# Reading a nanobody interface on a Bergeyella zoohelcum lipoprotein

The binder covers a patch of strands and loops on the target, a Bergeyella zoohelcum lipoprotein involved with copper homeostasis and adhesion. A cysteine-flanked loop, two aromatic side chains and several polar groups make up much of this surface. Every structure and binding effect here is computed, not measured.

Target sequence: MKKMMLPIMVTTLLAVSCSKKEEHAPISTEENSEQLVVNEWQGTYEGIVPCASCEGIKKELTMNADNSYRMVSEYLGEKEAQFDEQGNVEWDATKKFGTFKDHKDTTNVSVFRFENGSAYLVSEVGDMEIKQEYKLTKK

Starting nanobody (VHH): DVQLQESGGGLVQAGGSLRLSCAASGSISSFFATGWWRQAPGKEREFVARIAYDGSTKLADSVKGRFTISIDSAENTLALQMNRLKPEDTAVYYCFADSAITYWGQGTQVTVSS

This is the structural model for those sequences.
């Protein structure tokens, strides 16, 4: 018997199935679609976003072809307040949101919505509200 | 998701004291800064105080010498000690955390009677 490639992953199904439809986690096509979104959005983005207790946060986000990222954040008006974060982007199912977890501190998480050639810092995946003051522009 | 919950508000006489607390779902020491804003009736929000990751503090001029901001790392809480309260300090006090974005609590009412 030839070995078959089994594209089936254990799904996120949590309940006894009804007799109708099943939803399955994405399979091998997710990897191809991820590379397409990485190719589309790779590059460097910069902007200044609001800060409740400082003059603003200057952000420079670099996204690489291998799906890695580096983000530098400078808290403006603050002495020596520049932070460097690195990791890999976790793309949501729509490929419109990326989650950026710092590999040195995984509780340090940013979410960006990618739209119209720009990256918008948002509160969570699926946040449909885009605010211009949270825009990073591609260099 | 970071969640912030304020406590310790209430009614106090002018000249009295209150201590506000803010509990965070994430480690307070991992934020760039955490602090307080307030909003009096009919006014815009105004900055009150913050403490940064390095322990440095900033206070609004209107509260310097009367308010003290601190972090209790063991309890993972932010505190605002408010002394010599004035009727002008009457407001809803909001805890905030500056991180990837700014997170806000729901607010706690402080009322200072003359």
């Amino acid at each position: 018997m030839k070995k078959m490639m089994l594209p089936i992953m254990v799904t996120t199904l949590l309940a006894v199935s009804c007799s109708k439809k099943e939803e399955h986690a994405p399979i091998s096509t997710e990897e191809n679609s991820e590379q397409l979104v990485v190719n589309e959005w790779q590059g460097t983005y910069e902007g200044i976003v609001p800060c409740a207790s400082c003059e603003g946060i200057k952000k420079e986000l670099t996204m690489n072809a291998d799906n890695s990222y580096r983000m530098v954040s400078e808290y403006l008006g603050e002495k020596e307040a520049q932070f460097d974060e690195q990791g890999n982007v976790e793309w949501d199912a729509t490929k419109k949101f990326g989650t950026f977890k710092d590999h040195k501190d995984t509780t340090n998480v940013s979410v960006f919505r990618f739209e119209n050639g720009s990256a918008y810092l948002v509160s969570e995946v699926g946040d449909m509200e885009i605010k211009q003051e949270y825009k990073l522009t591609k260099k | 998701d970071v969640q912030l919950q304020e406590s310790g508000g209430g009614l106090v006489q002018a000249g009295g004291s209150l201590r506000l607390s803010c509990a965070a779902s994430g480690s307070i020491s991992s934020f760039f800064a955490t602090g307080w804003w307030r909003q009096a009736p009919g006014k815009e929000r105004e900055f009150v105080a913050r403490i940064a990751y390095d322990g440095s503090t900033k206070l609004a001029d209107s509260v310097k010498g009367r308010f003290t901001i601190s972090i209790d790392s063991a309890e993972n809480t932010l505190a605002l000690q408010m002394n010599r309260l004035k009727p002008e300090d009457t407001a809803v006090y909001y805890c905030f955390a500056d991180s990837a974005i700014t997170y806000w609590g729901q607010g706690t009412q402080v009322t200072v009677s003359s």

Numbering runs sequentially along each chain, without an antibody scheme. Target residues are labelled as such; all others are the binder's. Each trial modifies the current lead, initially the starting nanobody.

## Trial 1: Ser99Arg and Thr102Ser

Q: Is the Ser99Arg, Thr102Ser variant a stronger binder than the starting design?

A: Yes, it is predicted to be stronger and becomes the current lead. In CDR3, Ser99 only grazes the target, whereas Arg99 forms a salt bridge with target Asp105, rests against target Asn108 and hydrogen-bonds through its backbone to target Tyr75. Ser102 keeps threonine's contact with target Ala52 and adds a hydrogen bond to its backbone. Either change could be responsible.

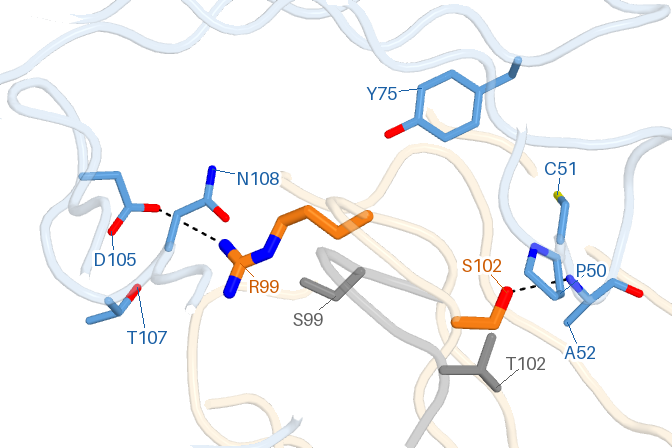
Ser99Arg and Thr102Ser near target Ala52, Tyr75 and Asp105, with old side chains gray, new ones orange and target residues blue. These views use one predicted model apiece and draw its polar contacts as dashes; a bond that most other predictions lack is treated as absent in the text.

## Trial 2: Ser102Leu

Q: In the model, does Ser102Leu tighten or loosen the complex?

A: It loosens the modelled complex greatly. Leucine still touches target Ala52 but has no hydroxyl to bond with its backbone. The binder shifts, and Arg99 and Ala100 lose backbone hydrogen bonds to target Tyr75 and Lys59. A small polar residue seems to fit better.

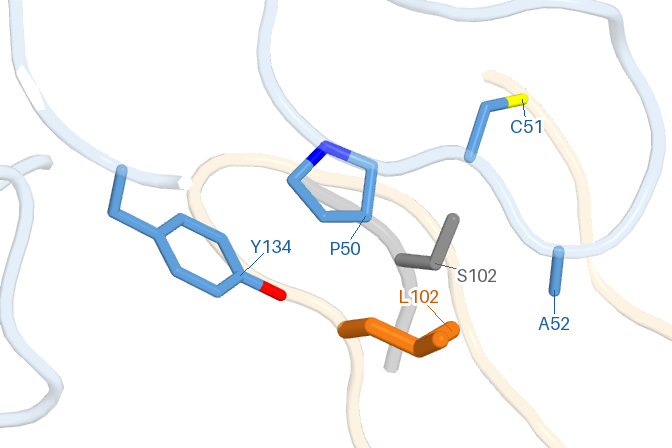
Ser102Leu beside target Pro50, Cys51 and Ala52.

## Trial 3: Ser30Lys, Phe32Leu and Arg99Gln

Q: Suppose someone swaps in Ser30Lys, Phe32Leu and Arg99Gln. Is that an upgrade?

A: No, it is a large predicted downgrade. In CDR1, Lys30 gains contact with target Asp105, but Leu32 misses target Glu78 and Phe83, both reached by phenylalanine's broader ring. Gln99 keeps the backbone bond while giving up arginine's salt bridge.

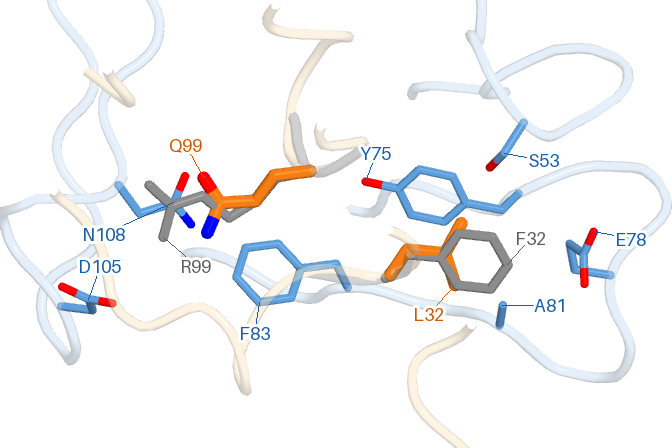
Arg99Gln and Phe32Leu with target Tyr75, Phe83 and Asp105.

## Trial 4: Phe96Val and Asp98Ile

Q: What is the verdict on Phe96Val with Asp98Ile: tighter, looser or the same?

A: Much looser, the model predicts. Both CDR3 positions face target Ala52 and Ser53. Valine scarcely reaches the loop that phenylalanine covers, and isoleucine replaces aspartate's hydrogen bonds with nonpolar contact. This probably leaves the loop's polar groups short of partners.

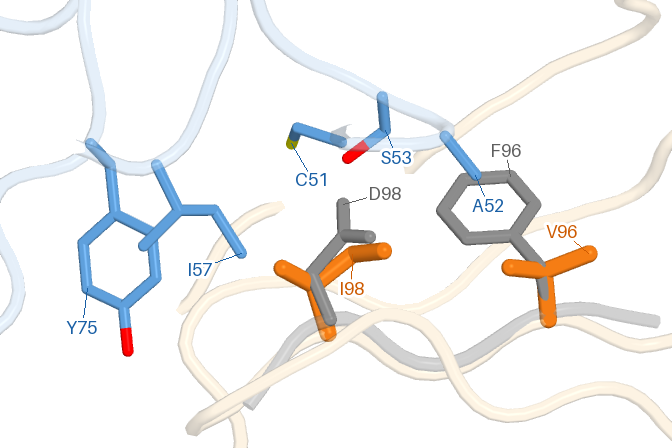
Asp98Ile and Phe96Val beside target Ala52 and Ser53.

## Trial 5: Arg50His and Phe96Arg

Q: Do Arg50His and Phe96Arg improve binding, or are they a liability?

A: They are a major predicted liability. In the current lead, CDR2's Arg50 bonds to target Ser53 and Glu78, while Phe96 lies against target Ala52 and Ser53. Histidine is shorter and usually uncharged, and Arg96 puts charge in place of a ring. The variant has no reliable modelled position, so its contacts cannot be read.

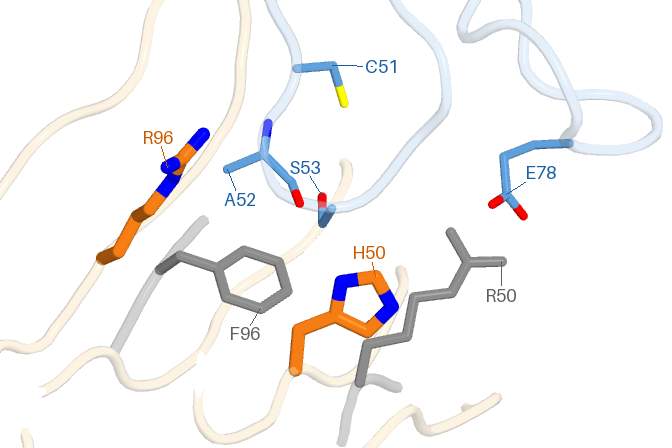
Arg50His and Phe96Arg with target Ala52, Ser53 and Glu78.

## Trial 6: Tyr53Lys, Asp98His and Ser102Thr

Q: Is the Tyr53Lys, Asp98His, Ser102Thr variant worse at binding than the current lead?

A: No, they are predicted to be comparable, and the current lead stays. CDR2 position 53 goes from faint contact to none that lasts. His98 retains a hydrogen bond to target Ser53, and Thr102 bonds to target Tyr75 instead of target Ala52. The binder shifts, and new contacts may offset the lost ones.

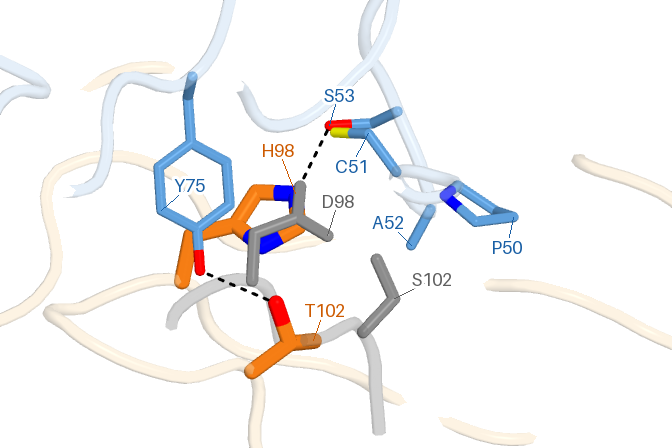
Asp98His and Ser102Thr near target Ala52, Ser53 and Tyr75.

## Trial 7: Arg50Lys, Phe96Tyr and Tyr103Leu

Q: Does the Arg50Lys, Phe96Tyr, Tyr103Leu variant bind more strongly than the current lead?

A: No, it is predicted to be far weaker. Lys50 preserves the salt bridge with target Glu78 but holds target Ser53 less fully than arginine does. Tyr96 sits like phenylalanine, and Leu103 loses a marginal CDR3 contact. The binder moves, breaking the salt bridges of Lys58 and Arg99, which may contribute.

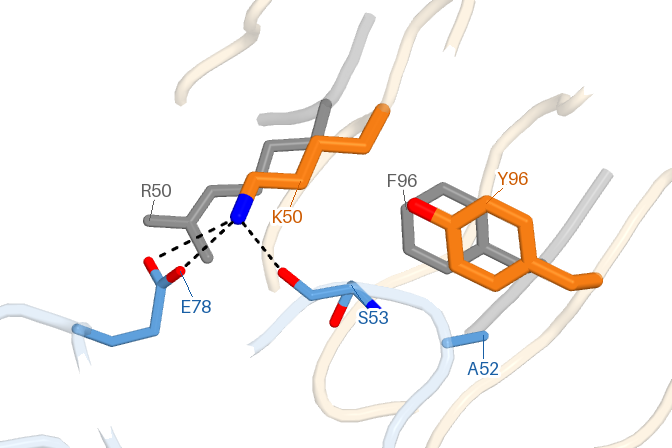
Arg50Lys and Phe96Tyr with target Ala52, Ser53 and Glu78.

## Trial 8: Phe32Leu and Arg99Asn

Q: Do Phe32Leu and Arg99Asn tighten or loosen the modelled complex?

A: They loosen it greatly in the model. Leu32 again misses target Glu78 and Phe83. Asn99 touches target Phe83 but forfeits the salt bridge, and the binder shifts. Both positions also change in trial 3, so their effects remain entangled.

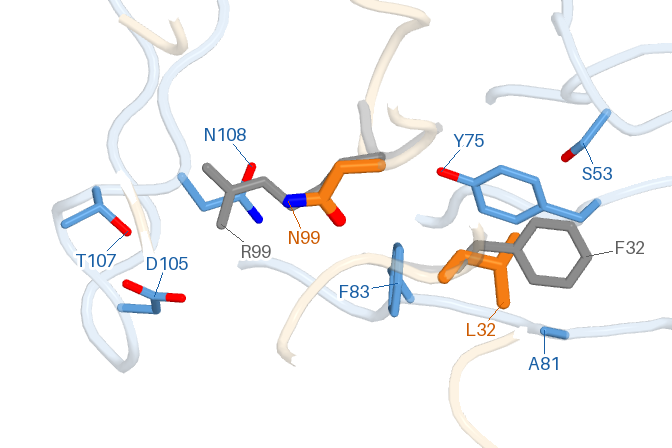
Arg99Asn and Phe32Leu near target Tyr75, Phe83 and Asp105.

## Trial 9: Ile101Met

Q: Would swapping in Ile101Met be an upgrade?

A: Yes, it is a predicted upgrade and joins the current lead. Isoleucine at this CDR3 position contacts target Leu121, while methionine also reaches target Tyr134. Its longer, flexible chain plausibly fills this hydrophobic spot better.

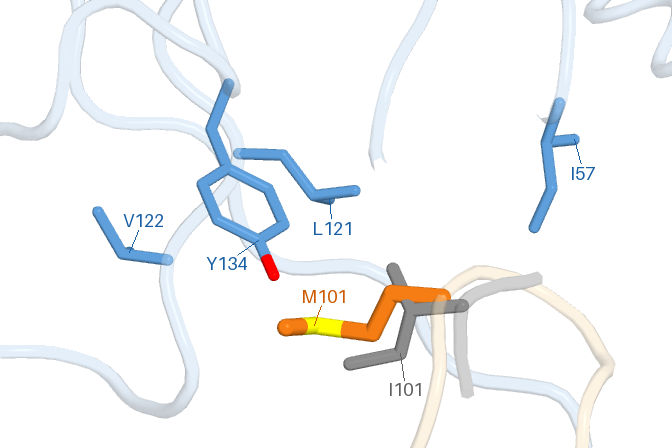
Ile101Met beside target Leu121 and Tyr134.

## Trial 10: Ala100Tyr

Q: With Ala100Tyr, is binding tighter, looser or the same?

A: Much looser, by prediction. Tyrosine keeps this CDR3 position's backbone bond to target Lys59 and adds contact with target Asn108 and Val109, while Arg99 loses a hydrogen bond to target Asn108. The rigid ring may fit poorly here, though the contacts hardly explain so large a drop.

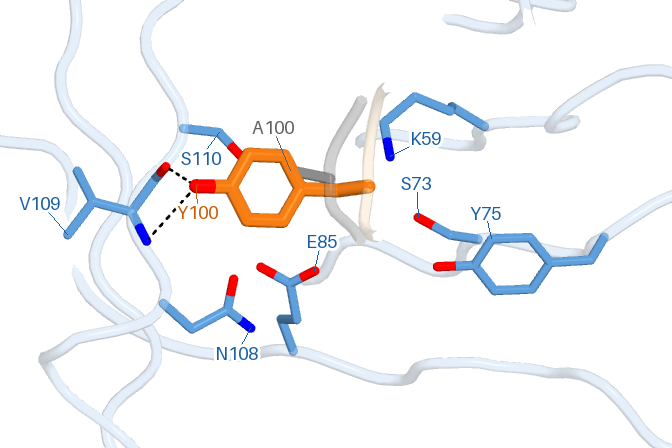
Ala100Tyr with target Lys59, Asn108 and Val109.

## Trial 11: Tyr53Ile, Asp98Val and Ser102Asn

Q: Are Tyr53Ile, Asp98Val and Ser102Asn an improvement or a liability?

A: They are a predicted liability. Ile53 abandons tyrosine's contacts with target Glu80 and Phe83, and Val98 cannot make aspartate's hydrogen bonds to target Ala52 and Ser53. Asn102 adds a bond to the backbone of target Pro50, apparently without making up the difference.

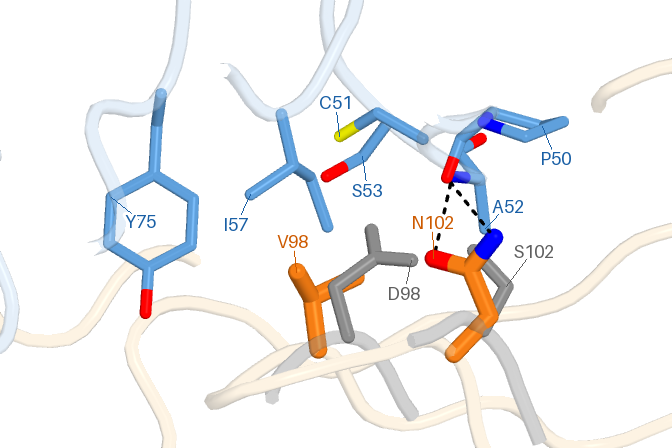
Asp98Val and Ser102Asn beside target Pro50, Ala52 and Ser53.

## Trial 12: Arg99Ser

Q: Is the Arg99Ser variant worse at binding than the current lead?

A: No, predicted binding is comparable, and Arg99 stays. Serine drops the hydrogen bonds to target Thr107 and Asn108 but keeps the backbone bond to target Tyr75. Arginine's side chain therefore seems dispensable here, which casts suspicion on Phe32Leu in trials 3 and 8.

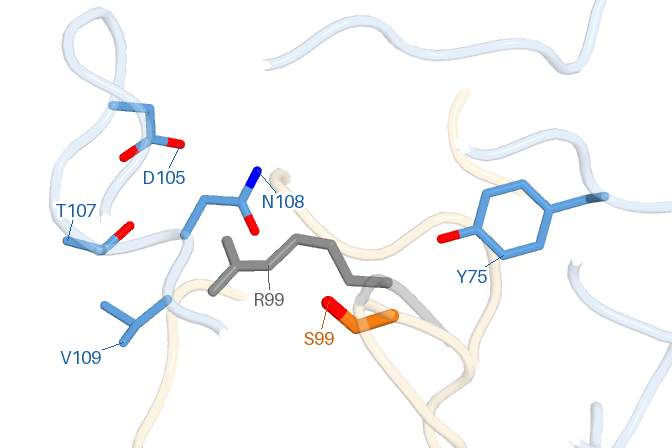
Arg99Ser near target Tyr75, Thr107 and Asn108.

## Trial 13: Phe96Tyr and Ser102Val

Q: Is the Phe96Tyr, Ser102Val variant a stronger binder than the current lead?

A: No, it is predicted to be weaker. Tyr96 gains a hydrogen bond to target Ser53 as Arg50 loses one. Val102 touches target Pro50 and Ala52 but, like leucine, lacks serine's bond to the loop backbone, a possible cause.

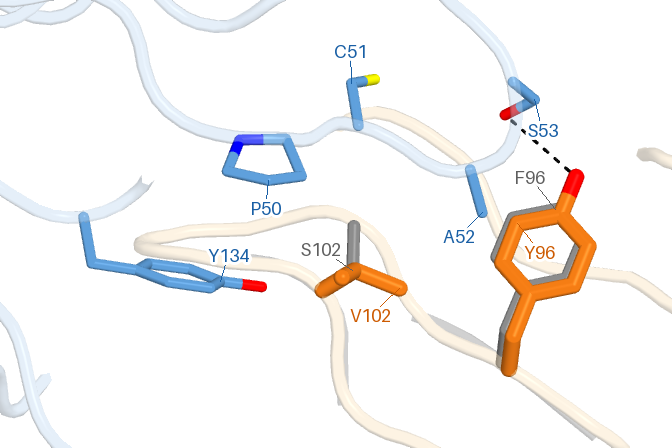
Ser102Val and Phe96Tyr with target Pro50, Ala52 and Ser53.

## Trial 14: Ser29Asp, Ala52Leu and Ala100Gln

Q: In the model, do Ser29Asp, Ala52Leu and Ala100Gln tighten or loosen the complex?

A: They tighten the modelled complex, and all three enter the current lead. CDR1's Asp29 makes no lasting contact, and CDR2's Leu52 only brushes target Glu78. Where alanine offers just a backbone bond, Gln100 adds hydrogen bonds to target Lys59, Glu85, Asn108 and Ser110. Its amide both donates and accepts, making it the likeliest contributor, though it is not tested alone. The gain comes despite Arg50 losing its bonds to target Ser53 and Lys58 its salt bridge.

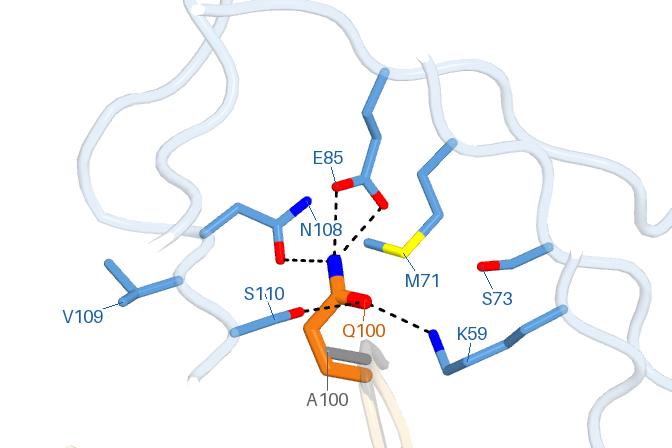
Ala100Gln among target Lys59, Glu85, Asn108 and Ser110.

## Trial 15: Phe32Gly and Arg99Met

Q: Suppose Phe32Gly and Arg99Met go in. Is that an upgrade?

A: No, it is a steep predicted downgrade. Glycine nearly empties the space that phenylalanine fills against target Tyr75, Glu78, Ala81 and Phe83, and Arg50 loses its salt bridge. Met99 preserves the backbone bond, so the missing ring is the likelier cause.

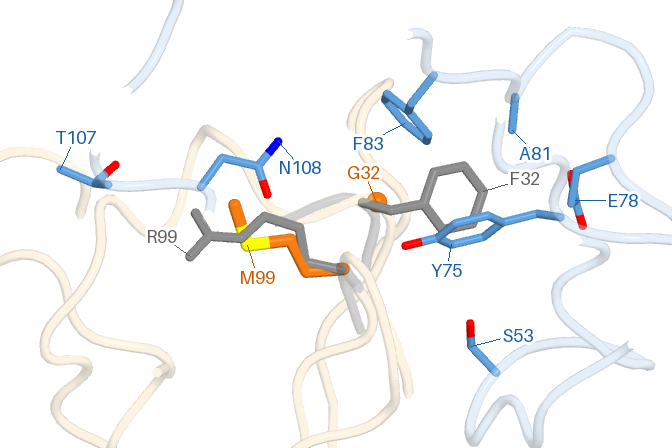
Arg99Met and Phe32Gly near target Tyr75, Glu78 and Phe83.

## Trial 16: Arg99Leu and Gln100Tyr

Q: What is the verdict on Arg99Leu with Gln100Tyr: tighter, looser or the same?

A: Far looser, in the prediction. Both residues keep their backbone bonds but exchange side-chain hydrogen bonds for contact with target Phe83, which Phe32 no longer touches. Together with trial 10, this suggests that tyrosine suits position 100 poorly.

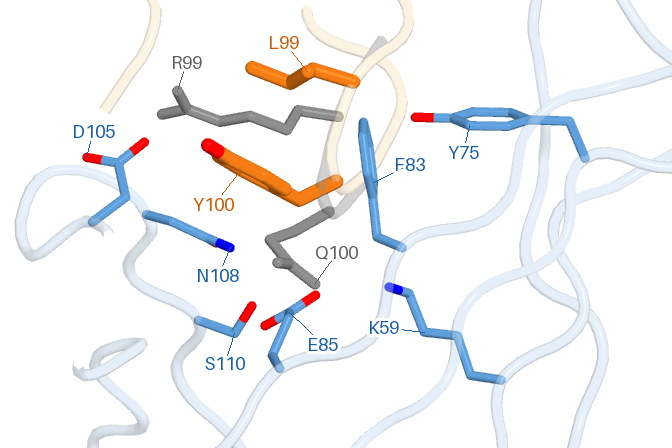
Gln100Tyr and Arg99Leu with target Lys59, Phe83 and Glu85.

## Trial 17: Ala33Leu

Q: Does Ala33Leu improve binding, or is it a liability?

A: It is a serious predicted liability. Alanine at this CDR1 position just grazes target Ser53, whereas leucine presses against it. Asp98 loses a hydrogen bond to that serine, and Gln100 loses bonds to target Lys59 and Glu85. The added bulk probably crowds the interface.

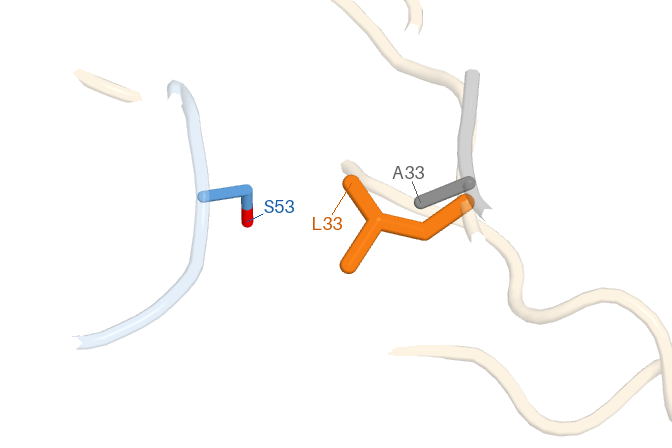
Ala33Leu beside target Ser53.

## Trial 18: Phe32Asp, Phe96Tyr and Arg99Thr

Q: Is the Phe32Asp, Phe96Tyr, Arg99Thr variant worse at binding than the current lead?

A: Yes, it is predicted to be far worse. Asp32 trades the ring's broad contact for a hydrogen bond to target Tyr75, placing negative charge on a largely aromatic patch. Tyr96 sits as phenylalanine does, but Thr99 loses its hydrogen bonds, and Gln100 releases target Lys59.

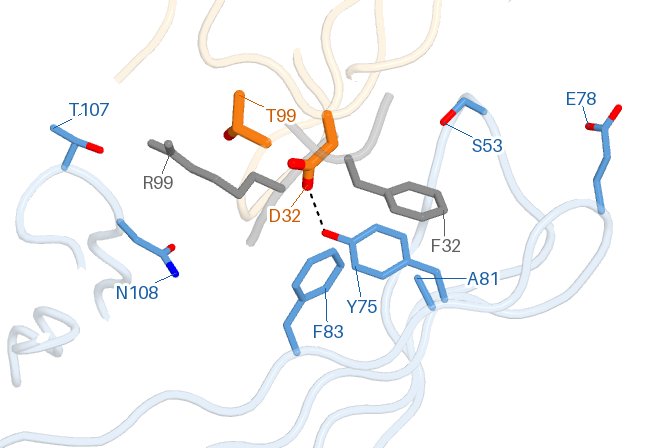
Phe32Asp and Arg99Thr near target Tyr75, Phe83 and Asn108.

## The final design

The best design overall comes from trial 14 and carries Ser29Asp, Ala52Leu, Ser99Arg, Ala100Gln, Ile101Met and Thr102Ser. It is predicted to bind far better than the start, with a confidently modelled interface.

Final sequence: DVQLQESGGGLVQAGGSLRLSCAASGSIDSFFATGWWRQAPGKEREFVARILYDGSTKLADSVKGRFTISIDSAENTLALQMNRLKPEDTAVYYCFADRQMSYWGQGTQVTVSS

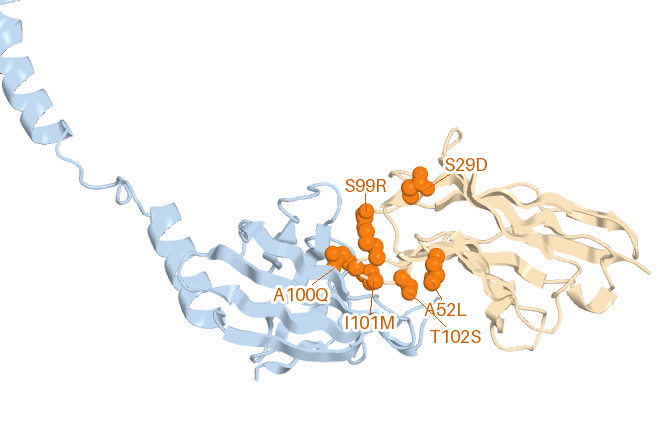
The final complex, with the target pale blue, the binder pale orange and side chains that differ from the start as orange spheres.

## What this target wants from a binder

Around target Ala52 and Ser53, the predictions favor phenylalanine at 96, a hydrogen-bonding residue such as aspartate at 98, serine at 102 and a small residue at 33. Framework Trp37 and Trp104 also hold this loop.

Elsewhere, they favor Phe32 against target Tyr75 and Phe83, Arg50 paired with target Glu78, Gln100 in the polar cluster around target Lys59 and Glu85, and Met101 against target Leu121 and Tyr134. At 99, either arginine or serine serves, each bonding through its backbone to target Tyr75.

The predictions disfavor leucine at 33 or 102 and tyrosine at 100. Replacing Phe32, Arg50 or Phe96, or making 98 nonpolar, also looks risky, although those changes are only tested in combinations.